Interviewer: What is the target?

Designer: An alpha-D-phosphohexomutase C-terminal domain-containing protein from a Gemmatimonadota bacterium, possibly just one domain of it. The binder is a 79-residue minibinder. All structures and binding outcomes here are computed by a model rather than measured.

Interviewer: Here is the target sequence: MARSRQPLARIVGRLPQYTIEKHKVSDVDDDDLQRAIRQLIEHYPGAERHPVEDGVKLYIEGGRKCPWIHLRPSNTEPVVRIIAESASADQARQLCDLAAKGLQG

And the starting binder: SEDRLRRRRNRRIRRILRRRIEAIHMIKRLIRRRFREFAERNGEGSRKTRIVRSITRIILRILIHIIRILKRLYKIFSQ

Folding the sequences together gives this model.
């Protein structure tokens, strides 16, 4: 990374850069949600569930705070919302895509 | 006793409801698979695929609604 005369740019370059990806999957229900969770855990056997009020949140690398994915069902619509955070935008998107594929399988 | 007979009846009803719910989940997944296969054959952006997608969504929403009704009935016979 080029050293800059701008201290803010240097500070941003040293801080972790986290990306949040959001997806919405329609025409799915709770059984689809449970299948998606099983498939995520099969793909990432070190994933740990985190207690949340709505749906299921997984920390993909166990004891690390990132990456994570949260699948939250709607109470009123046949919809599941997917939120994933990662230091890599590609990884966040891949997590959402994998979750969406499980929901729609 | 009447409580014992009621509990047996409720267990039987719950079993029937669970089997129906499971069957509808299987139909739902089959419909999704058939649409995926149709879309692959006909092109994801084609007009025919868009029409079939709309019909498929309607069918899936109806099946999900039926599952929700059956799950509510399941809860009633679980009390």
């Amino acid at each position: 990374m080029a050293r800059s005369r701008q201290p803010l740019a240097r500070i941003v370059g040293r801080l972790p850069q986290y990306t949040i990806e959001k997806h919405k999957v329609s025409d799915v229900d709770d059984d689809d949600l449970q299948r998606a969770i099983r498939q995520l855990i099969e793909h990432y056997p070190g994933a740990e569930r985190h207690p949340v009020e709505d749906g299921v949140k997984l920390y993909i690398e166990g004891g690390r705070k990132c990456p994570w994915i949260h699948l939250r069902p709607s109470n009123t619509e046949p919809v599941v919302r997917i939120i994933a955070e990662s230091a890599s935008a590609d990884q966040a998107r891949q997590l959402c895509d994998l979750a969406a594929k499980g929901l729609q399988g | 006793s009447e409580d014992r007979l009621r509990r047996r009846r409720n267990r039987r009803i719950r079993r029937i409801l669970r089997r129906r719910i499971e069957a509808i989940h299987m139909i739902k997944r089959l419909i999704r698979r058939r649409f995926r296969e149709f879309a692959e054959r006909n092109g994801e952006g084609s007009r025919k695929t868009r029409i079939v997608r709309s019909i498929t969504r309607i069918i899936l929403r109806i099946l999900i609604h039926i599952i929700r009704i059956l799950k509510r009935l399941y809860k009633i016979f679980s009390q």

What is the site like?

Designer: It is strongly acidic. Target D27, V28 and D29 lie in a loop, followed by D30, D31, D32 and R35 in a helix. Loop residue P78 and the chain's end, L103, Q104 and G105, complete it. The binder meets this surface with two helices.

Interviewer: Each trial alters the best design so far, the parent. What happens with K28Y+R29T+L60I?

Designer: Predicted affinity decreases sharply. In the parent's first helix, K28 forms salt bridges with target D29 and D32, and R29 rests against target R35. On the second helix, L60 lies against target D27. The variant has no reliable pose. Losing lysine's charge is a plausible cause, but the substitutions can't be judged separately.

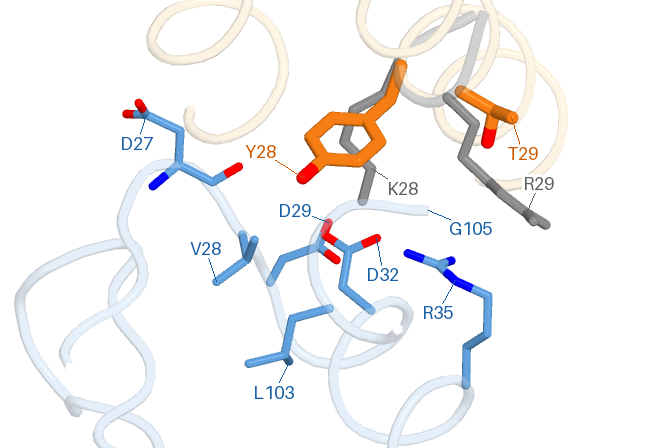
K28Y and R29T overlaid on the parent's pose near target D29, D32 and R35, with old side chains gray, new ones orange and target residues blue. Here and below, any dashes link polar atoms that lie close in one sampled model; some don't hold up in repeat predictions, and the text doesn't count them.

Interviewer: And R29S alone?

Designer: The modelled interaction gets much weaker. Binder R29 sits close to the like charge of target R35, so removing it might seem helpful. But it also packs against that residue, and with serine the model finds no convincing placement. That packing may matter in this parent.

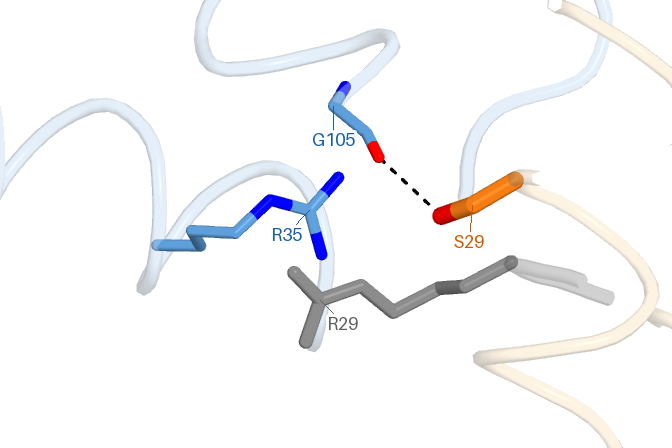
R29S with target R35 and G105.

Interviewer: What about R57M, on the second helix?

Designer: It is predicted to impair binding. Binder R57 lies against target D27 and forms a salt bridge with it. Methionine is long but has no charge or hydrogen-bond donor, so it probably suits the carboxylate poorly. The variant's pose is uncertain.

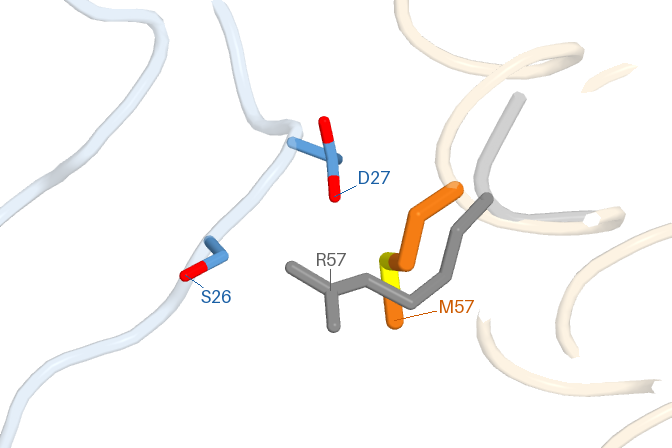
R57M beside target S26 and D27.

Interviewer: How does L60M fare?

Designer: That design is far less likely to bind, by the model. Binder L60 rests on target D27, and methionine leaves no dependable pose. Both side chains are hydrophobic, so I infer that leucine's branched shape matters here.

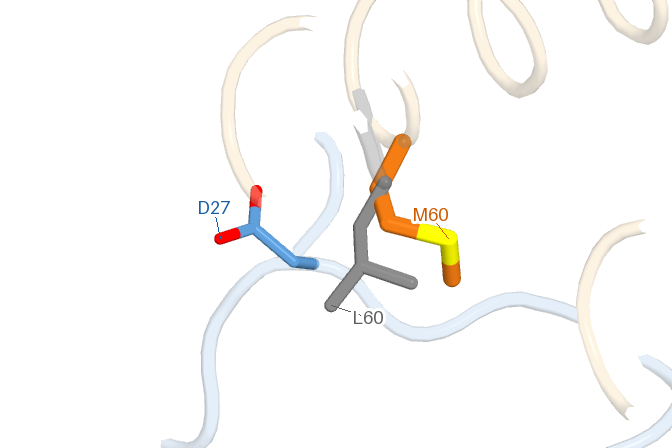
L60M next to target D27.

Interviewer: What does R57S do?

Designer: Predicted affinity increases, and this becomes the parent. Serine replaces arginine's salt bridge and packing with a hydrogen bond to the same target residue, D27. Binder R61, which already pairs with D27, gains contact with target P78. A short polar side chain may let the helix settle more closely while still serving the carboxylate.

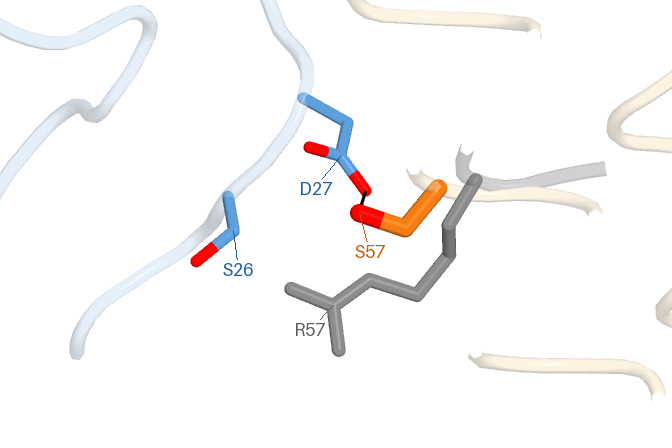
R57S beside target S26 and D27.

Interviewer: Next is R32E+S57Q+L60F.

Designer: Together they are predicted to impair binding severely. Binder R32 hydrogen-bonds to the target's D27 backbone, forms a salt bridge with D32 and lies against Q104. Glutamate would bring negative charge to that acidic patch, while the other substitutions enlarge side chains touching target D27. No trustworthy pose emerges, and any of them could be responsible.

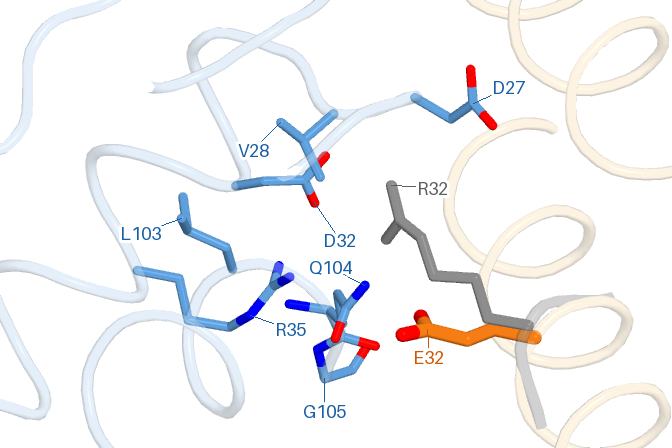
R32E laid onto the parent's pose, with target residues including D27, D32, R35 and Q104.

Interviewer: And L17Y+R29S+E40A, all on the first helix?

Designer: The modelled interaction gets stronger, so all three are carried forward. Binder positions 17 and 40 have no lasting target contact before or after. In this parent R29 lies against target G105, still near the positive R35, whereas serine only grazes G105. Relief of repulsion may help, but R29S alone does badly in the starting design. Its effect seems to depend on the other substitutions present, and the contacts don't show which deserves credit.

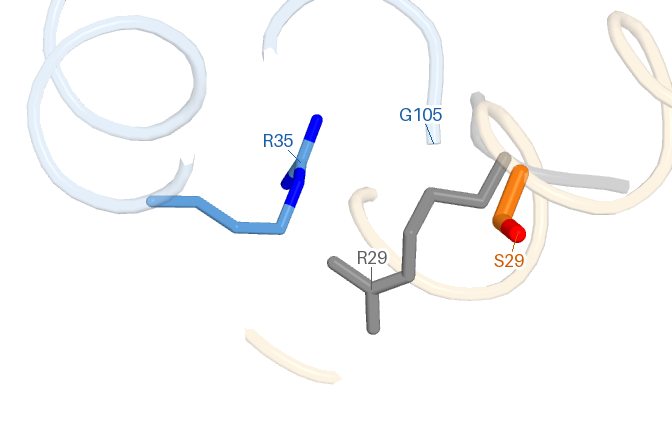
R29S with target R35 and G105.

Interviewer: What comes of H25L+L60V+K71A?

Designer: Predicted affinity falls steeply, and the model can't place the binder with confidence. In the parent, H25 touches and hydrogen-bonds to target D31, and K71 on the second helix forms a salt bridge with it. Leucine and alanine can supply neither polar interaction. Valine also shortens the side chain facing target D27, so the cause is unresolved.

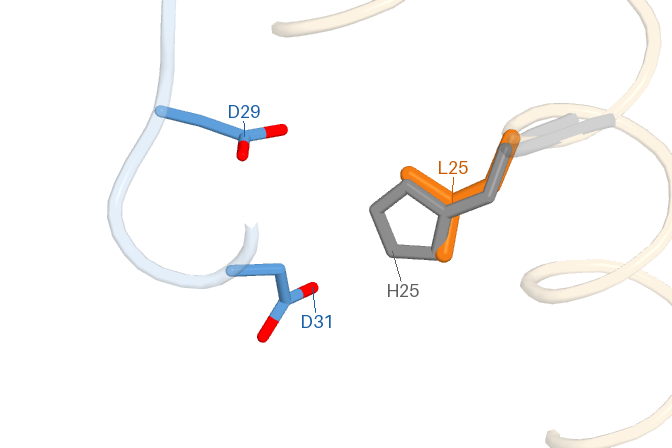
H25L superimposed on the parent's pose near target D29 and D31.

Interviewer: What about K28N?

Designer: By the model, it is much less likely to bind. Binder K28 bridges target D29 and D32, and with asparagine no clear pose remains. Asparagine is polar but shorter and neutral, which suggests that this position needs lysine's reach, its charge or both.

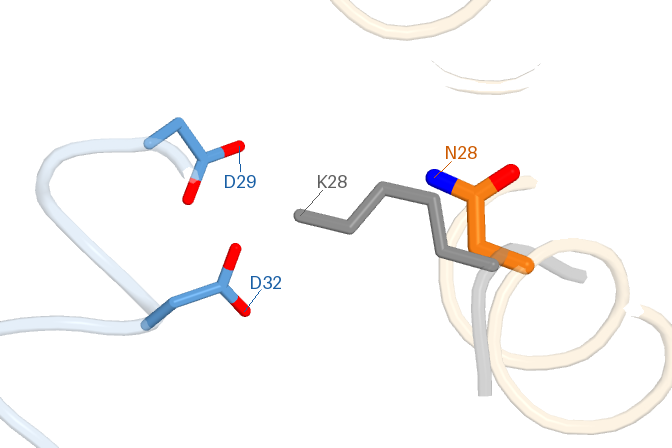
K28N overlaid on the parent's pose beside target D29 and D32.

Interviewer: How about S57K+L60S+K71H?

Designer: The modelled interaction weakens greatly, with no reliable pose. The parent engages target D27 through the S57 hydrogen bond and L60 packing, and target D31 through the K71 salt bridge. Lysine makes position 57 long again, serine removes leucine's bulk, and histidine is usually neutral. Each could contribute.

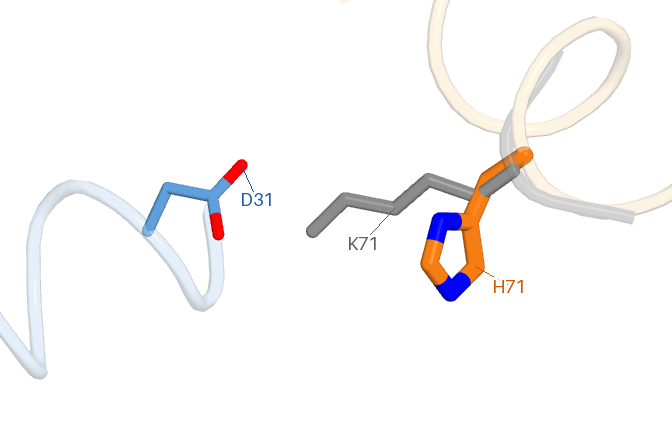
K71H laid onto the parent's pose near target D31.

Interviewer: And R32Y?

Designer: It is predicted to impair binding heavily, and its placement is uncertain. Tyrosine has bulk and can hydrogen-bond, but it can't replace the binder arginine's salt bridge to target D32. Its rigid ring may also struggle to reach both the target's D27 backbone and Q104. Arginine appears worth keeping despite the nearby positive charge of target R35.

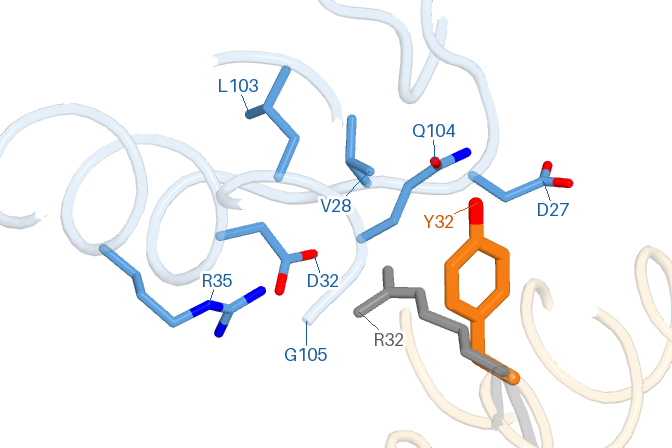
R32Y superimposed on the parent's pose, with target residues including D27, D32, R35 and Q104.

Interviewer: What happens with S57H?

Designer: Predicted affinity decreases. Histidine keeps the hydrogen bond to target D27 and adds packing against it, so lost contacts aren't the explanation. Since serine also outperforms arginine, and methionine does worse than arginine, I infer that this position prefers something both small and polar.

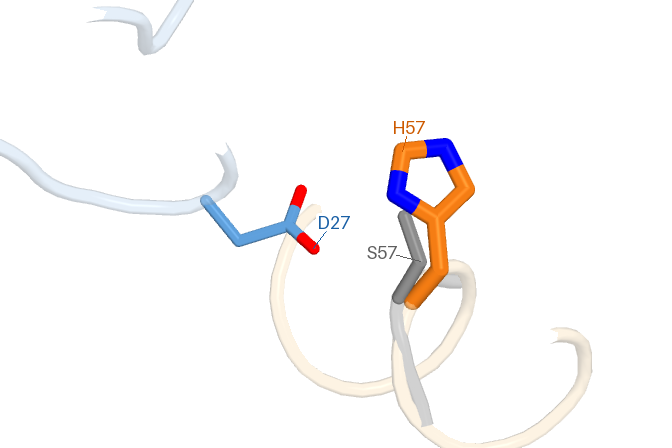
S57H next to target D27.

Interviewer: And H25N, on the first helix?

Designer: This is predicted to improve binding greatly, and it becomes the parent. Like histidine, asparagine touches target D31 and hydrogen-bonds to it. Its smaller amide may meet the carboxylate with better geometry, though the unchanged contacts don't explain such a large gain.

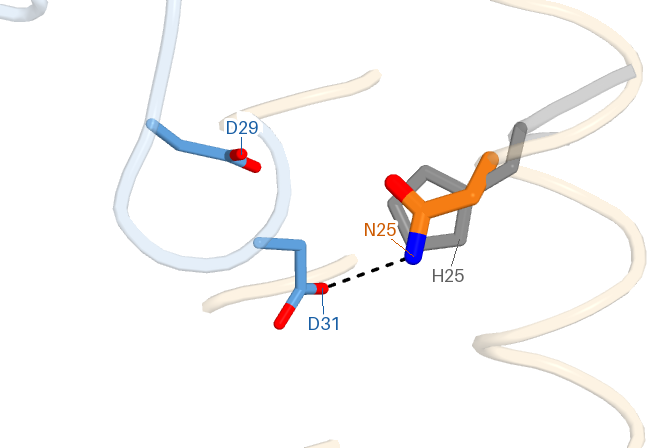
H25N near target D29 and D31.

Interviewer: What does I67E do?

Designer: The modelled interaction becomes far weaker. Binder I67, on the second helix, only brushes target D29 and D31. Glutamate would place a negative charge beside those aspartates, and repulsion is a likely reason the model finds no convincing pose.

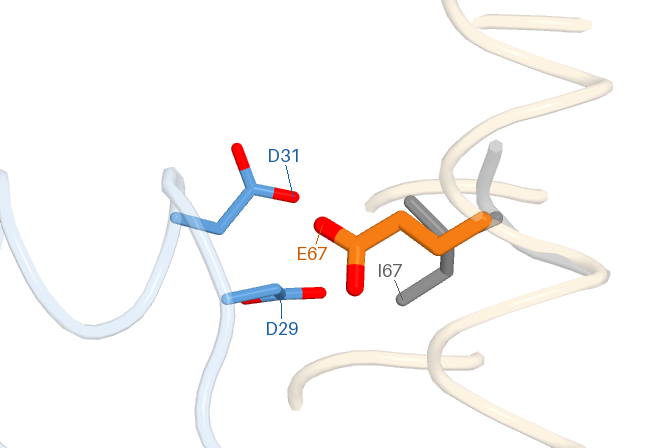
I67E overlaid on the parent's pose near target D29 and D31.

Interviewer: How does T56A fare?

Designer: Predicted affinity stays about the same, so the parent is kept. Position 56 is on the binder's second helix, next to S57, but neither threonine nor alanine makes a persistent target contact. The hydroxyl seems dispensable.

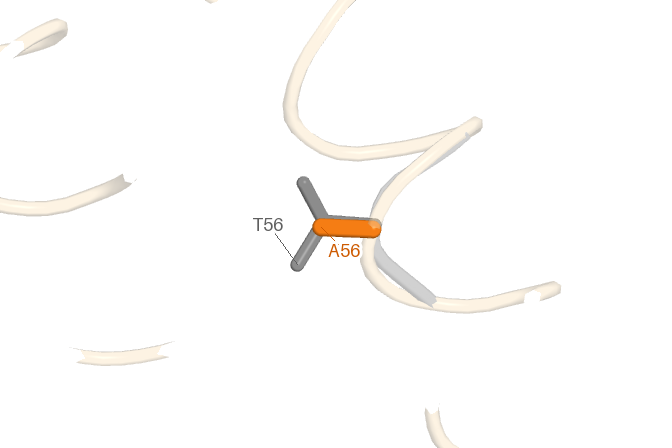
T56A, with no target residue close enough to be drawn.

Interviewer: What about I21V+R32E+L60I?

Designer: That variant is far less likely to bind, by the model, and lacks a dependable pose. Binder I21, on the first helix, has only a glancing contact with target D31. Isoleucine at 60 reshapes the surface facing target D27, and glutamate at 32 would turn the attraction to target D32 into repulsion. I suspect the charge reversal, but this trial doesn't isolate it.

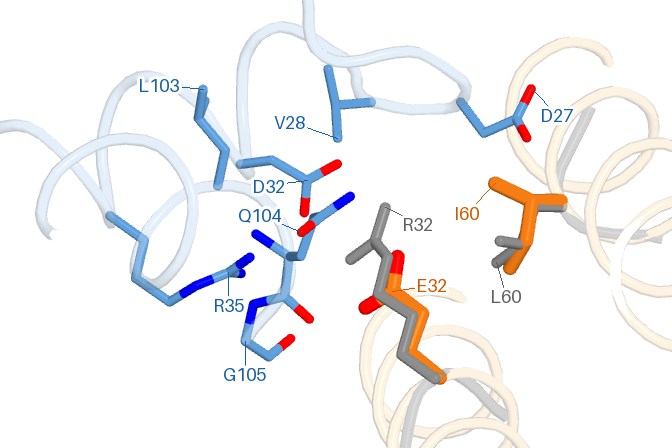
R32E and L60I laid onto the parent's pose, with target residues including D27, D32, R35 and Q104.

Interviewer: And A23I?

Designer: The modelled interaction is essentially unchanged, and the parent stays. Neither side chain at this position on the first helix keeps contact with the target, which probably explains why the added bulk is tolerated.

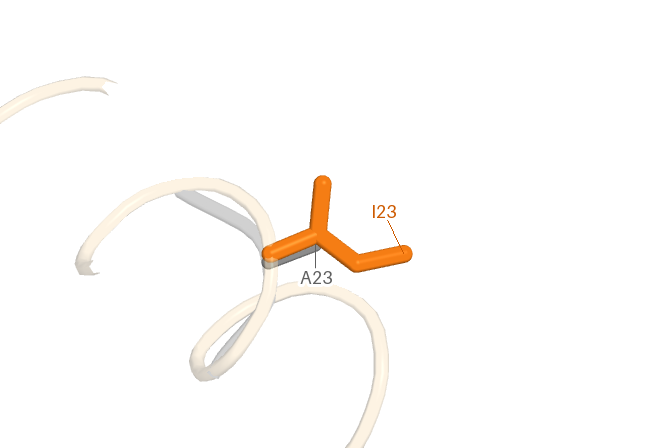
A23I, with no target residue near enough to be drawn.

Interviewer: What comes of I21L+L60A+K71R?

Designer: Predicted affinity drops a long way. Leucine at 21 loses the faint contact with target D31, but alanine at 60 still touches target D27, and arginine at 71 keeps the salt bridge to D31. The contacts therefore explain little. Alanine's smaller surface may pack less well, though the other substitutions could also matter.

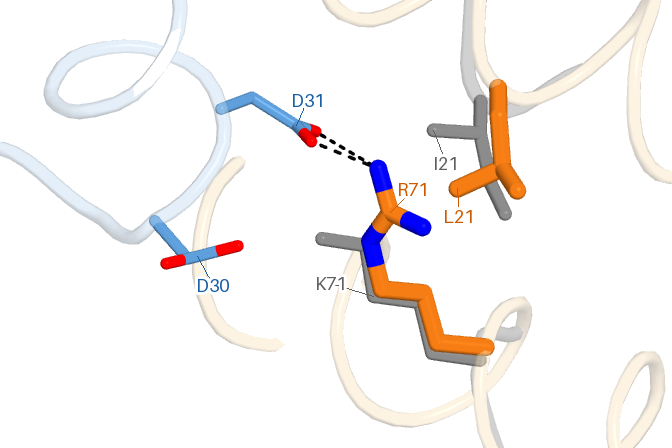
K71R and I21L near target D30 and D31.

Interviewer: Which design is best overall?

Designer: The one carrying L17Y+H25N+R29S+E40A+R57S. Its predicted binding is far stronger than the start's, and the model is confident of its interface, in which binder S29 hydrogen-bonds to the backbone of target G105.

Its sequence is: SEDRLRRRRNRRIRRIYRRRIEAINMIKSLIRRRFREFAARNGEGSRKTRIVRSITSIILRILIHIIRILKRLYKIFSQ

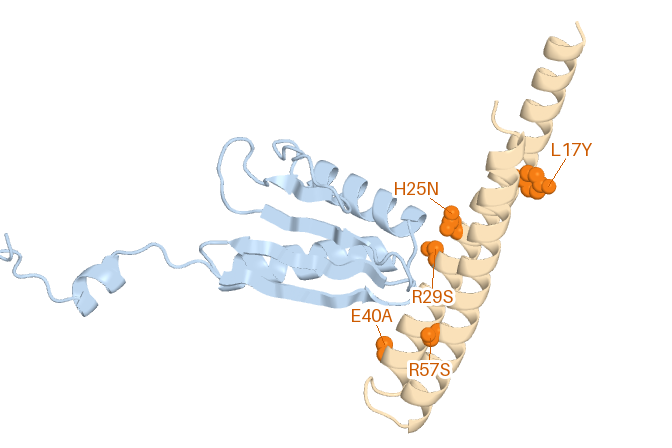
The whole final complex, with the target pale blue, the binder pale orange and side chains that differ from the start as orange spheres.

Interviewer: So what does this target want from a binder?

Designer: The predictions favor long, positive side chains at binder K28, which pairs with target D29 and D32, and binder R32, which spans target D27, D32 and Q104. They also favor compact polar residues: asparagine at 25 facing target D31, and serine at 57 facing target D27. Leucine at 60 is preferred over methionine, and every combination replacing it also does much worse.

Other binder residues complete the modelled interface, though none is varied alone. R61 and K71 form salt bridges with target D27 and D31 respectively, R36 hydrogen-bonds to the target's Q104 backbone, and I64 lies against the target's D27 to D29 loop and P78. Serine at 29 works only in some settings, while positions 23 and 56 tolerate the substitutions tried.

The predictions argue against neutral replacements at 28 or 32, bulk at 57, and negative charge beside the target's aspartates, even at a lightly touching position such as 67.